# Binding a DinB family protein from Algoriphagus

The binder covers a mixed surface on its target, a DinB family protein from Algoriphagus. Helices supply histidines and aromatic side chains, while the neighbouring loops carry acidic and other polar groups. The binder is an 80-residue miniprotein.

Target sequence: MEHQLLEILKKSIRDQFGASIDMLENAVQTCPDSLWEKEKAFSNLTYHTLFFLDYYLTLQPIGFAAPAPFQHSEFEDNPPHEIFPKPEILNYLQSCKTKLGNLLSNFTEDLAQSRWINESKTMDFSLIEILLYNLRHVQHHVGQLNRMLRQSGIEAPDWVYRGKWENKL

Starting binder sequence: SRRRRRLDALLDELADLLRQPQIDVQAVIAVLRRLARTTRSPRRRRQFRADARVFREQGADYAVPRGFGLIDAFDRDLAQ

Computed backbone of the complex, before any changes:
């Protein structure tokens, strides 16, 4: 793979996947505590989104589990009946941002040509495709979160054109 | 065992349904309910029933990633 193409891929992923994660963060920060605590749907959808964001960013996903302090698995557990504290959610979101940043900092030709395969081998994607799949999943749920804000009379955050991430060219 | 082979076949059917370009939600719910009736694990029976409810109430856009995850977890159980 030519170095120029590799840099275009890195920048494109950083700028657009970063934008979707920024939009997710903005939706969480905009959500008032009353909505967060009263409407489990918002907190649960946010955690669901972060859990799979984290999962699809994990280059060796066998045995994947959410990091402490979370014990809830979107794979095995019933949808939660309790909310996740917003500060813990925001910390989880920051860890996902760091994970994407580290992936991009180490984005070699070999990594770009690698595969992402889940434990049961029921999902089998190139790394580029799982990154796009992940971005699409995050943005999809951001749309739903913004809809929930609007339905509650809250102005949803603005569109993010490009992510403001540390590894800019 | 016959039960083990039936569970394996149902997991394969579930995975096939989840990979389709258009998700047949009713077919997925039916397979999850058959998995719940077939497993001897009370914990996994509850999980399969819960996922069937998630597909019914939340839709495929929320439920499909969870479905692949549950296949991973249960497939590991069967391998022991």
């Amino acid at each position: 793979m030519e170095h120029q193409l590799l840099e275009i891929l890195k920048k494109s992923i950083r700028d657009q996947f970063g934008a979707s994660i920024d939009m997710l963060e903005n939706a969480v920060q905009t959500c008032p505590d009353s909505l967060w605590e009263k409407e489990k749907a918002f907190s649960n959808l946010t955690y669901h989104t972060l859990f799979f964001l984290d999962y699809y960013l994990t280059l060796q996903p066998i045995g994947f589990a959410a990091p402490a302090p979370f014990q809830h698995s979107e794979f095995e557990d019933n949808p939660p009946h309790e909310i996740f504290p917003k500060p813990e959610i925001l910390n989880y979101l920051q860890s996902c941002k760091t994970k994407l940043g580290n992936l991009l900092s180490n984005f070699t030709e070999d990594l770009a040509q690698s595969r992402w395969i889940n434990e049961s081998k029921t999902m089998d994607f190139s790394l580029i495709e799982i990154l796009l799949y992940n971005l699409r999943h995050v943005q999809h749920h951001v749309g739903q979160l913004n809809r929930m804000l609007r339905q509650s009379g809250i102005e949803a955050p603005d569109w993010v054109y490009r992510g403001k991430w540390e590894n800019k060219l | 065992s016959r039960r083990r082979r039936r569970l394996d076949a149902l997991l394969d059917e579930l995975a096939d349904l989840l990979r389709q370009p258009q998700i047949d939600v009713q077919a997925v719910i039916a397979v999850l309910r058959r998995l719940a009736r077939t497993t001897r694990s009370p914990r996994r029976r509850r999980q399969f029933r819960a996922d069937a409810r998630v597909f019914r109430e939340q839709g495929a856009d929320y439920a499909v990633p969870r479905g692949f995850g549950l296949i991973d977890a249960f497939d590991r159980d069967l391998a022991q």

The binder's helix 4 lies against the target's helical residues L45, H48, F52, Y55, H140 and Q144. It also reaches two target loops, E74 to D77 and E119 to M123. Helix 3 meets the first loop, and helix 1 touches the second.

Nothing here is measured in a lab: all structures are predicted, and each effect is judged by how a model rates the interface. Each mutant is built on the baseline, the best design so far, and compared with it.

## Mutant 1: P to L at position 65, R to Q at 66, F to M at 68, I to G at 71

This mutant scores far below the baseline, and the model cannot place it reliably. In the baseline, binder P65 and R66 rest against target F52, and R66 forms a salt bridge with target E74. Binder F68 covers target T122 and M123, while I71 only grazes that loop. The edits remove a charge and an aromatic ring and add a helix-destabilizing glycine, so no single cause stands out.

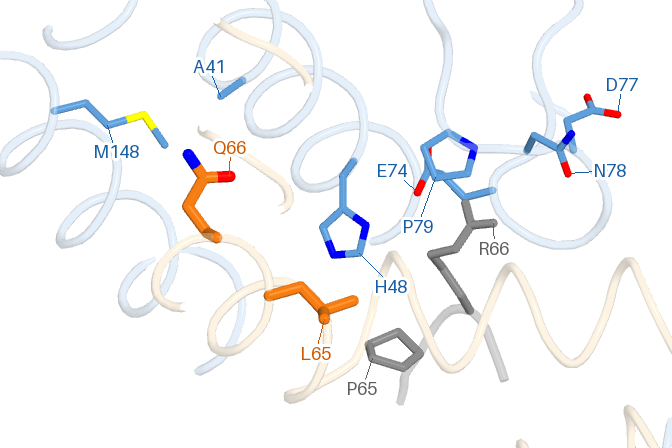
R to Q at position 66 and P to L at 65, overlaid on the baseline pose near target H48, E74 and D77, with old side chains gray, new ones orange and target residues blue. Throughout, dashed lines are the polar contacts of just the one model drawn; the discussion ignores those that don't recur across predictions.

## Mutant 2: Y to L at position 62

Leucine here is predicted to weaken binding greatly, leaving no trustworthy pose. Binder Y62, in helix 4, normally lies against target L45 and H48. Leucine is hydrophobic but shorter, with no flat ring or hydroxyl, so the site probably needs more than a greasy side chain.

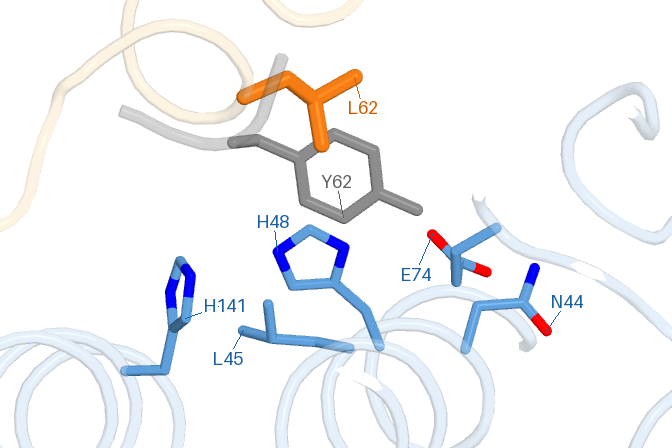
Y to L at position 62, overlaid on the baseline pose beside target L45 and H48.

## Mutant 3: A to L at position 50

Computed binding goes down sharply. Binder A50, in helix 3, only brushes target N78, whereas leucine presses against target D77. Elsewhere, binder V54 loses target P79, and binder R66 no longer rests against target E74. The extra bulk may displace this polar loop, costing more than the new contact provides.

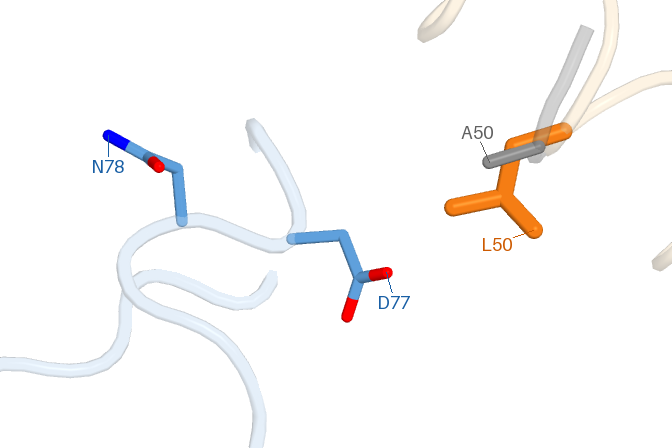
A to L at position 50, with target D77 and N78.

## Mutant 4: G to W at position 69

The tryptophan mutant is predicted to bind much worse, and its placement is uncertain. Binder G69, in helix 4, makes only faint contact with target F75. A nearby aromatic residue does not guarantee room for another, and the large ring probably crowds the loop.

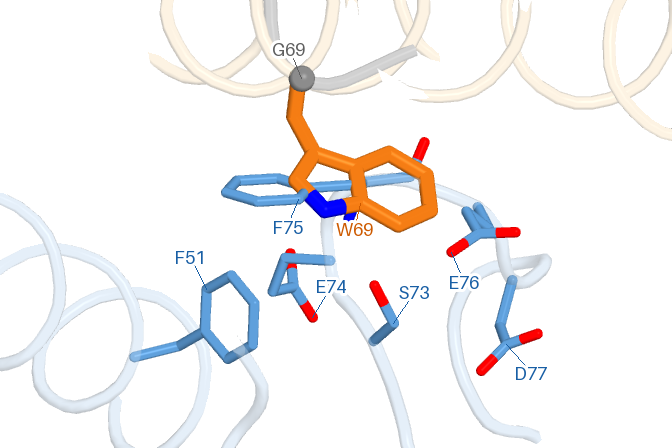
G to W at position 69, overlaid on the baseline pose near target E74, F75 and E76.

## Mutant 5: R to K at position 44, D to V at 61, R to L at 66, R to K at 76

These edits put the score far below the baseline, with no dependable pose. Binder R44, R66 and R76 originally form salt bridges with target E76, E74 and E119, respectively. The lysines keep their charge, but leucine does not. Valine also cannot make the hydrogen bonds from binder D61 to target H140 and Q144. Any of these changes could contribute.

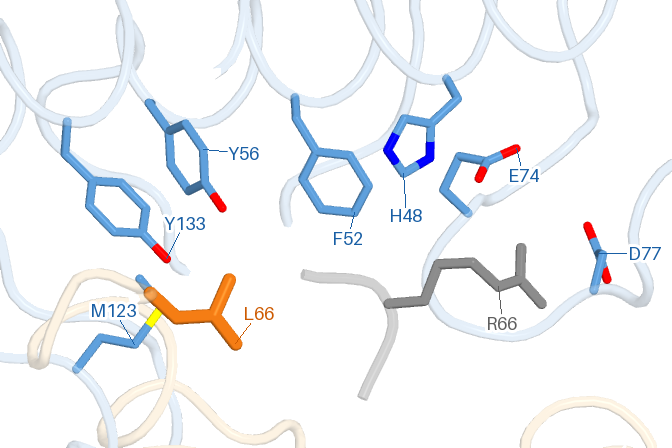
R to L at position 66, overlaid on the baseline pose near target H48, F52 and E74.

## Mutant 6: Q to Y at position 47, A to T at 50, Y to S at 62, I to Y at 71

Predicted binding falls steeply, and the model finds no convincing arrangement. Serine removes the binder's ring from target L45 and H48, and binder Q47, which hydrogen-bonds to the backbone of target E76, is replaced. Positions 50 and 71, previously in light contact, both grow. The result fits a need for Y62 but does not isolate it.

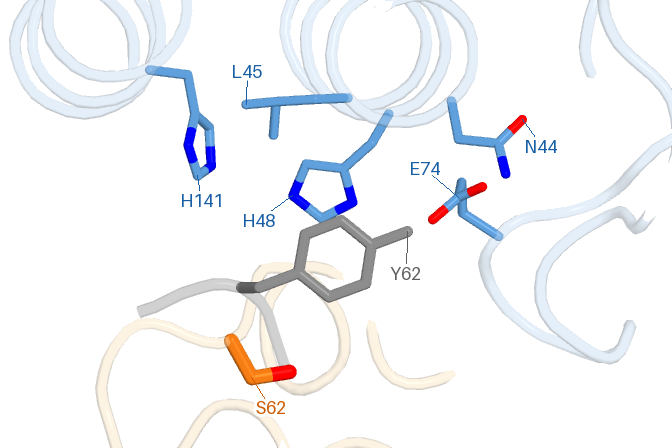
Y to S at position 62, overlaid on the baseline pose beside target L45 and H48.

## Mutant 7: R to E at position 19, Y to F at 62, L to E at 70, D to E at 72

This combination also scores far below the baseline and cannot be placed with confidence. In the baseline, binder R19 hydrogen-bonds to the backbone of target T122, and binder D72 to target Y55 and S120. Binder L70 skims target F75. Added negative charge may suit these acidic loops poorly. Phenylalanine keeps the ring at 62, but the accompanying edits hide whether the hydroxyl matters.

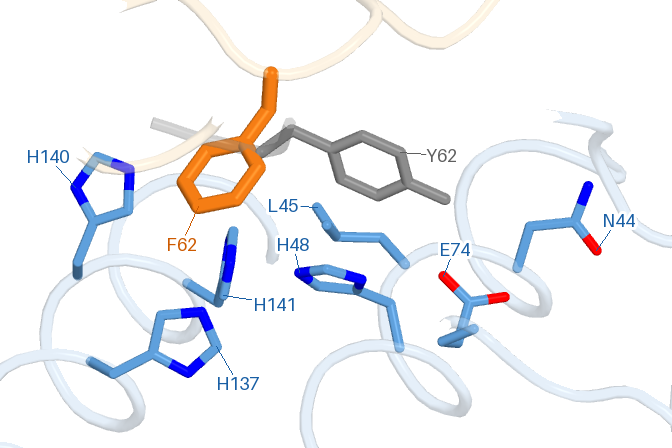
Y to F at position 62, with target L45, H48 and H141.

## Mutant 8: R to A at position 46, R to S at 66, A to L at 73, R to L at 76

The set is predicted to weaken binding severely, again without a reliable pose. Binder R46 has no stable target contact in the baseline, but replacing R66 and R76 removes salt bridges to target E74 and E119. Leucine adds bulk where binder A73 meets target E76. Lost charge and crowding are both plausible causes.

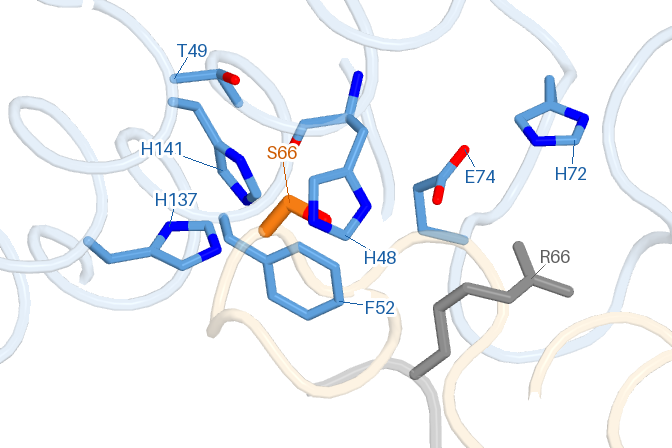
R to S at position 66, overlaid on the baseline pose near target H48, F52 and E74.

## Mutant 9: D to M at position 75

Methionine is predicted to strengthen binding, and this mutant becomes the baseline. Binder D75, in helix 4, hardly reaches target S120, whereas M75 settles against it. Binder R66 also gains contact with target H48, although binder D72 now lies close to the like-charged target E119. The benefit may come from better packing, from removing an acid near an acidic loop, or both.

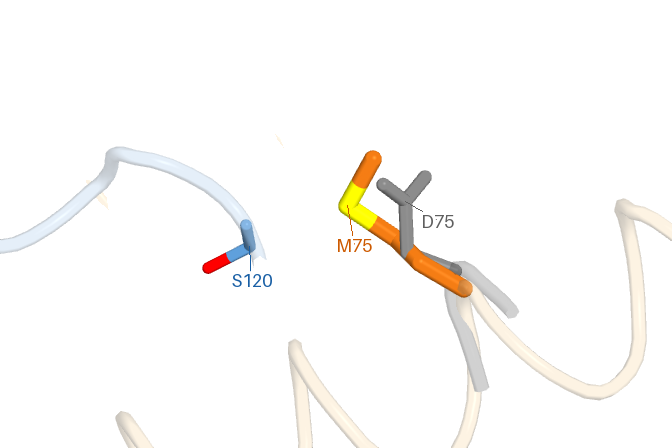
D to M at position 75, with target S120.

## Mutant 10: A to V at position 73

Valine scores about level with the baseline and is not kept. It retains the binder alanine's contact with target E76 and adds target F75. There seems to be room for a slightly larger side chain, but an extra contact need not improve the prediction.

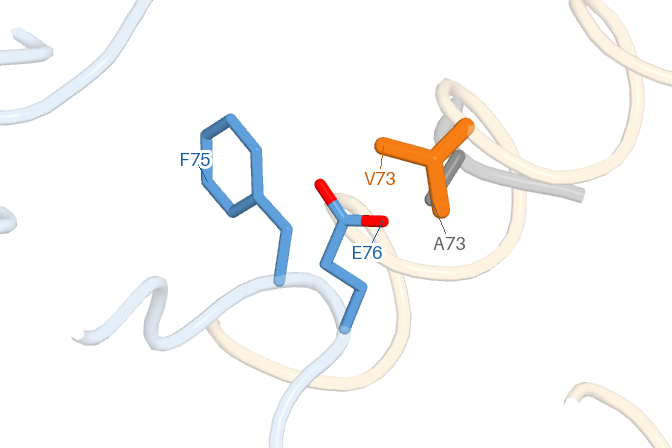
A to V at position 73, with target F75 and E76.

## Mutant 11: R to F at position 44, Q to N at 47, R to M at 66, G to A at 67

Computed binding goes up, and all these edits join M75 in the baseline. Binder F44 lies against target E76 in place of a salt bridge. Binder N47 hydrogen-bonds to target E76 and the backbone of D77. Binder M66 gives up the salt bridge to target E74, stays against target H48 and F52, and reaches N78. Binder D72 gains contact with target N118.

Binder A67 has no lasting target contact, though alanine may steady helix 4. No edit can take sole credit. Evidently the salt bridges at 44 and 66 are dispensable in this combination, which cautions against blaming earlier losses on the charge at 66 alone.

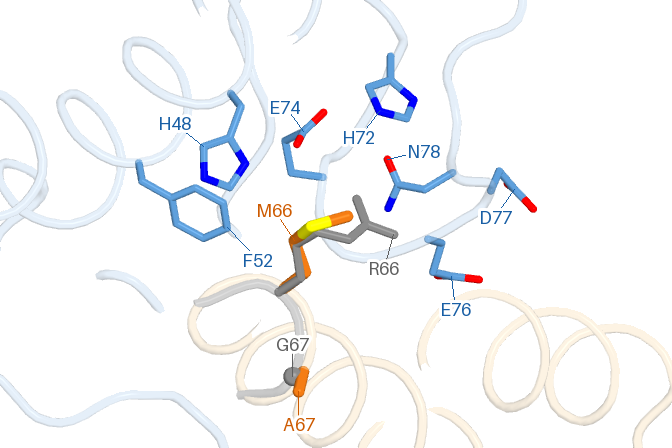
R to M at position 66 and G to A at 67, with target H48, F52, E74 and N78.

## Mutant 12: R to V at position 43, A to S at 50, I to Y at 71, D to E at 72

This mutant is predicted to bind far worse, and its pose is unresolved. Valine removes the salt bridge from binder R43 to target E76. Serine alters the binder's slight contact with target N78, tyrosine adds bulk near target S120 and T122, and glutamate lengthens the acid that bonds to target Y55 and S120. This mutant alone cannot separate their effects.

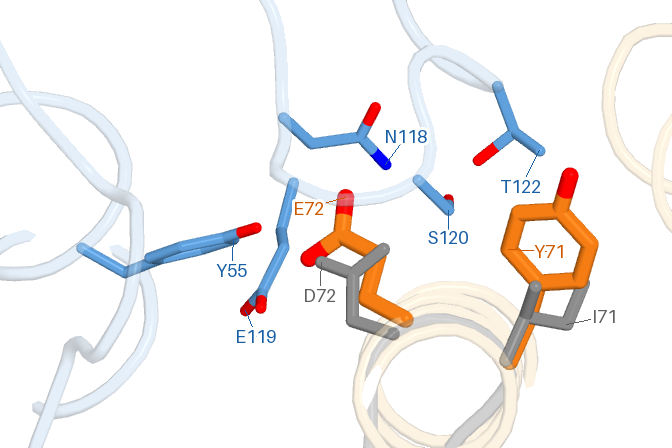
D to E at position 72 and I to Y at 71, overlaid on the baseline pose near target Y55, S120 and T122.

## Mutant 13: D to E at position 72

On its own, this edit leaves computed binding essentially unchanged, so the baseline stands. Binder E72 loses the hydrogen bond to target Y55, keeps target S120, bonds to N118 and touches F75. It also sits near the like-charged target E119, while binder R76 gains contact with target G63. Gains and losses may cancel. The drop in mutant 12 therefore probably involves its other edits.

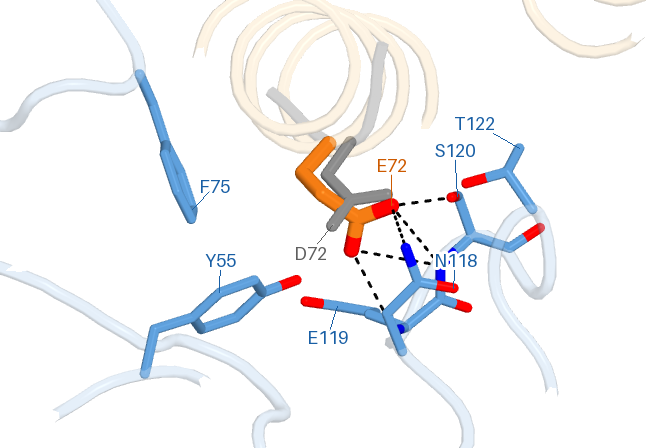
D to E at position 72, with target Y55, N118, E119 and S120.

## Mutant 14: M to H at position 66, L to K at 70, A to M at 73, R to K at 76

The score lands far below the baseline. Binder H66 hydrogen-bonds to target H48 and E74 but loses methionine's contacts with F52 and N78. Binder K70 bonds to the backbone of target F75, M73 lies against target F75 and E76, and K76 keeps the salt bridge to target E119. In helix 3, A50 gains target D77, while F44 and N47 lose their packing against target E76. The new hydrogen bonds apparently fail to compensate for the disturbed packing.

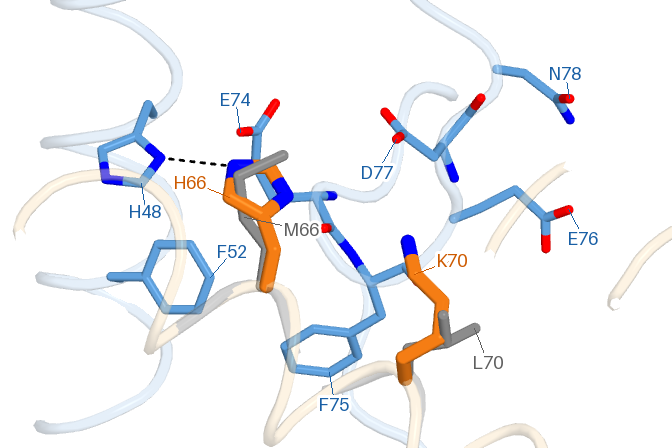
M to H at position 66 and L to K at 70, with target H48, F52, E74 and F75.

## Mutant 15: R to S at position 43, Y to L at 62, F to D at 68, R to K at 76

Computed binding drops heavily, and no credible pose emerges. The binder loses R43's salt bridge to target E76 and puts an acid where F68 covers target T122 and M123. Lysine preserves the charge facing target E119. Leucine at 62 is very costly alone in mutant 2, so it is a likely contributor.

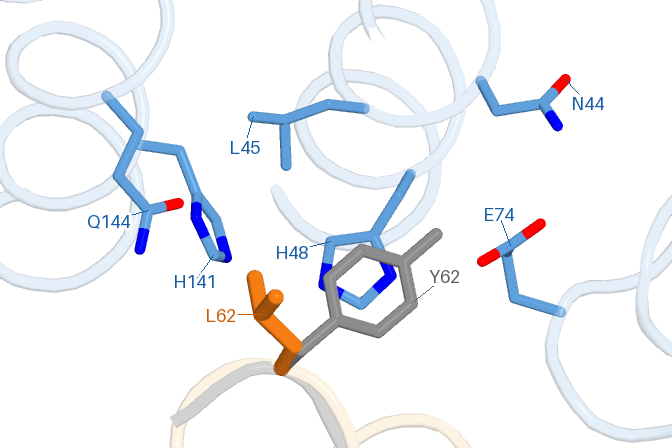
Y to L at position 62, overlaid on the baseline pose beside target L45 and H48.

## The final design

The best design is mutant 11. It carries R to F at position 44, Q to N at 47, R to M at 66, G to A at 67 and D to M at 75. It scores far above the start, with a confidently predicted interface in which binder R46 also forms a salt bridge with target D77.

Final binder sequence: SRRRRRLDALLDELADLLRQPQIDVQAVIAVLRRLARTTRSPRFRRNFRADARVFREQGADYAVPMAFGLIDAFMRDLAQ

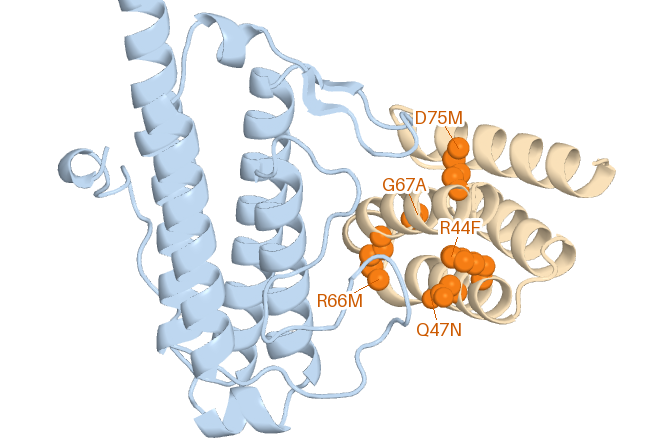
The final complex, with the target pale blue, the binder pale orange and side chains that differ from the start as orange spheres.

## What this target wants from a binder

The predictions favor tyrosine at binder position 62, against target L45 and H48, and methionine at 75, against target S120. Single edits support both choices. Position 72 accepts either acid for hydrogen bonding to the target's S120 loop, and 73 accepts alanine or valine. M66, against target H48 and F52, is favored as a group with F44, N47 and A67.

Other binder contacts persist in the best design but are never tested alone. R43 and R76 pair with target E76 and E119, and D61 bonds to target H140 and Q144. P65 and F68 provide nonpolar contact with target F52 and M123, respectively.

The predictions argue against leucine at binder position 62, and against bulky side chains at 50 and 69, where the target's F75 to N78 stretch appears to leave little room.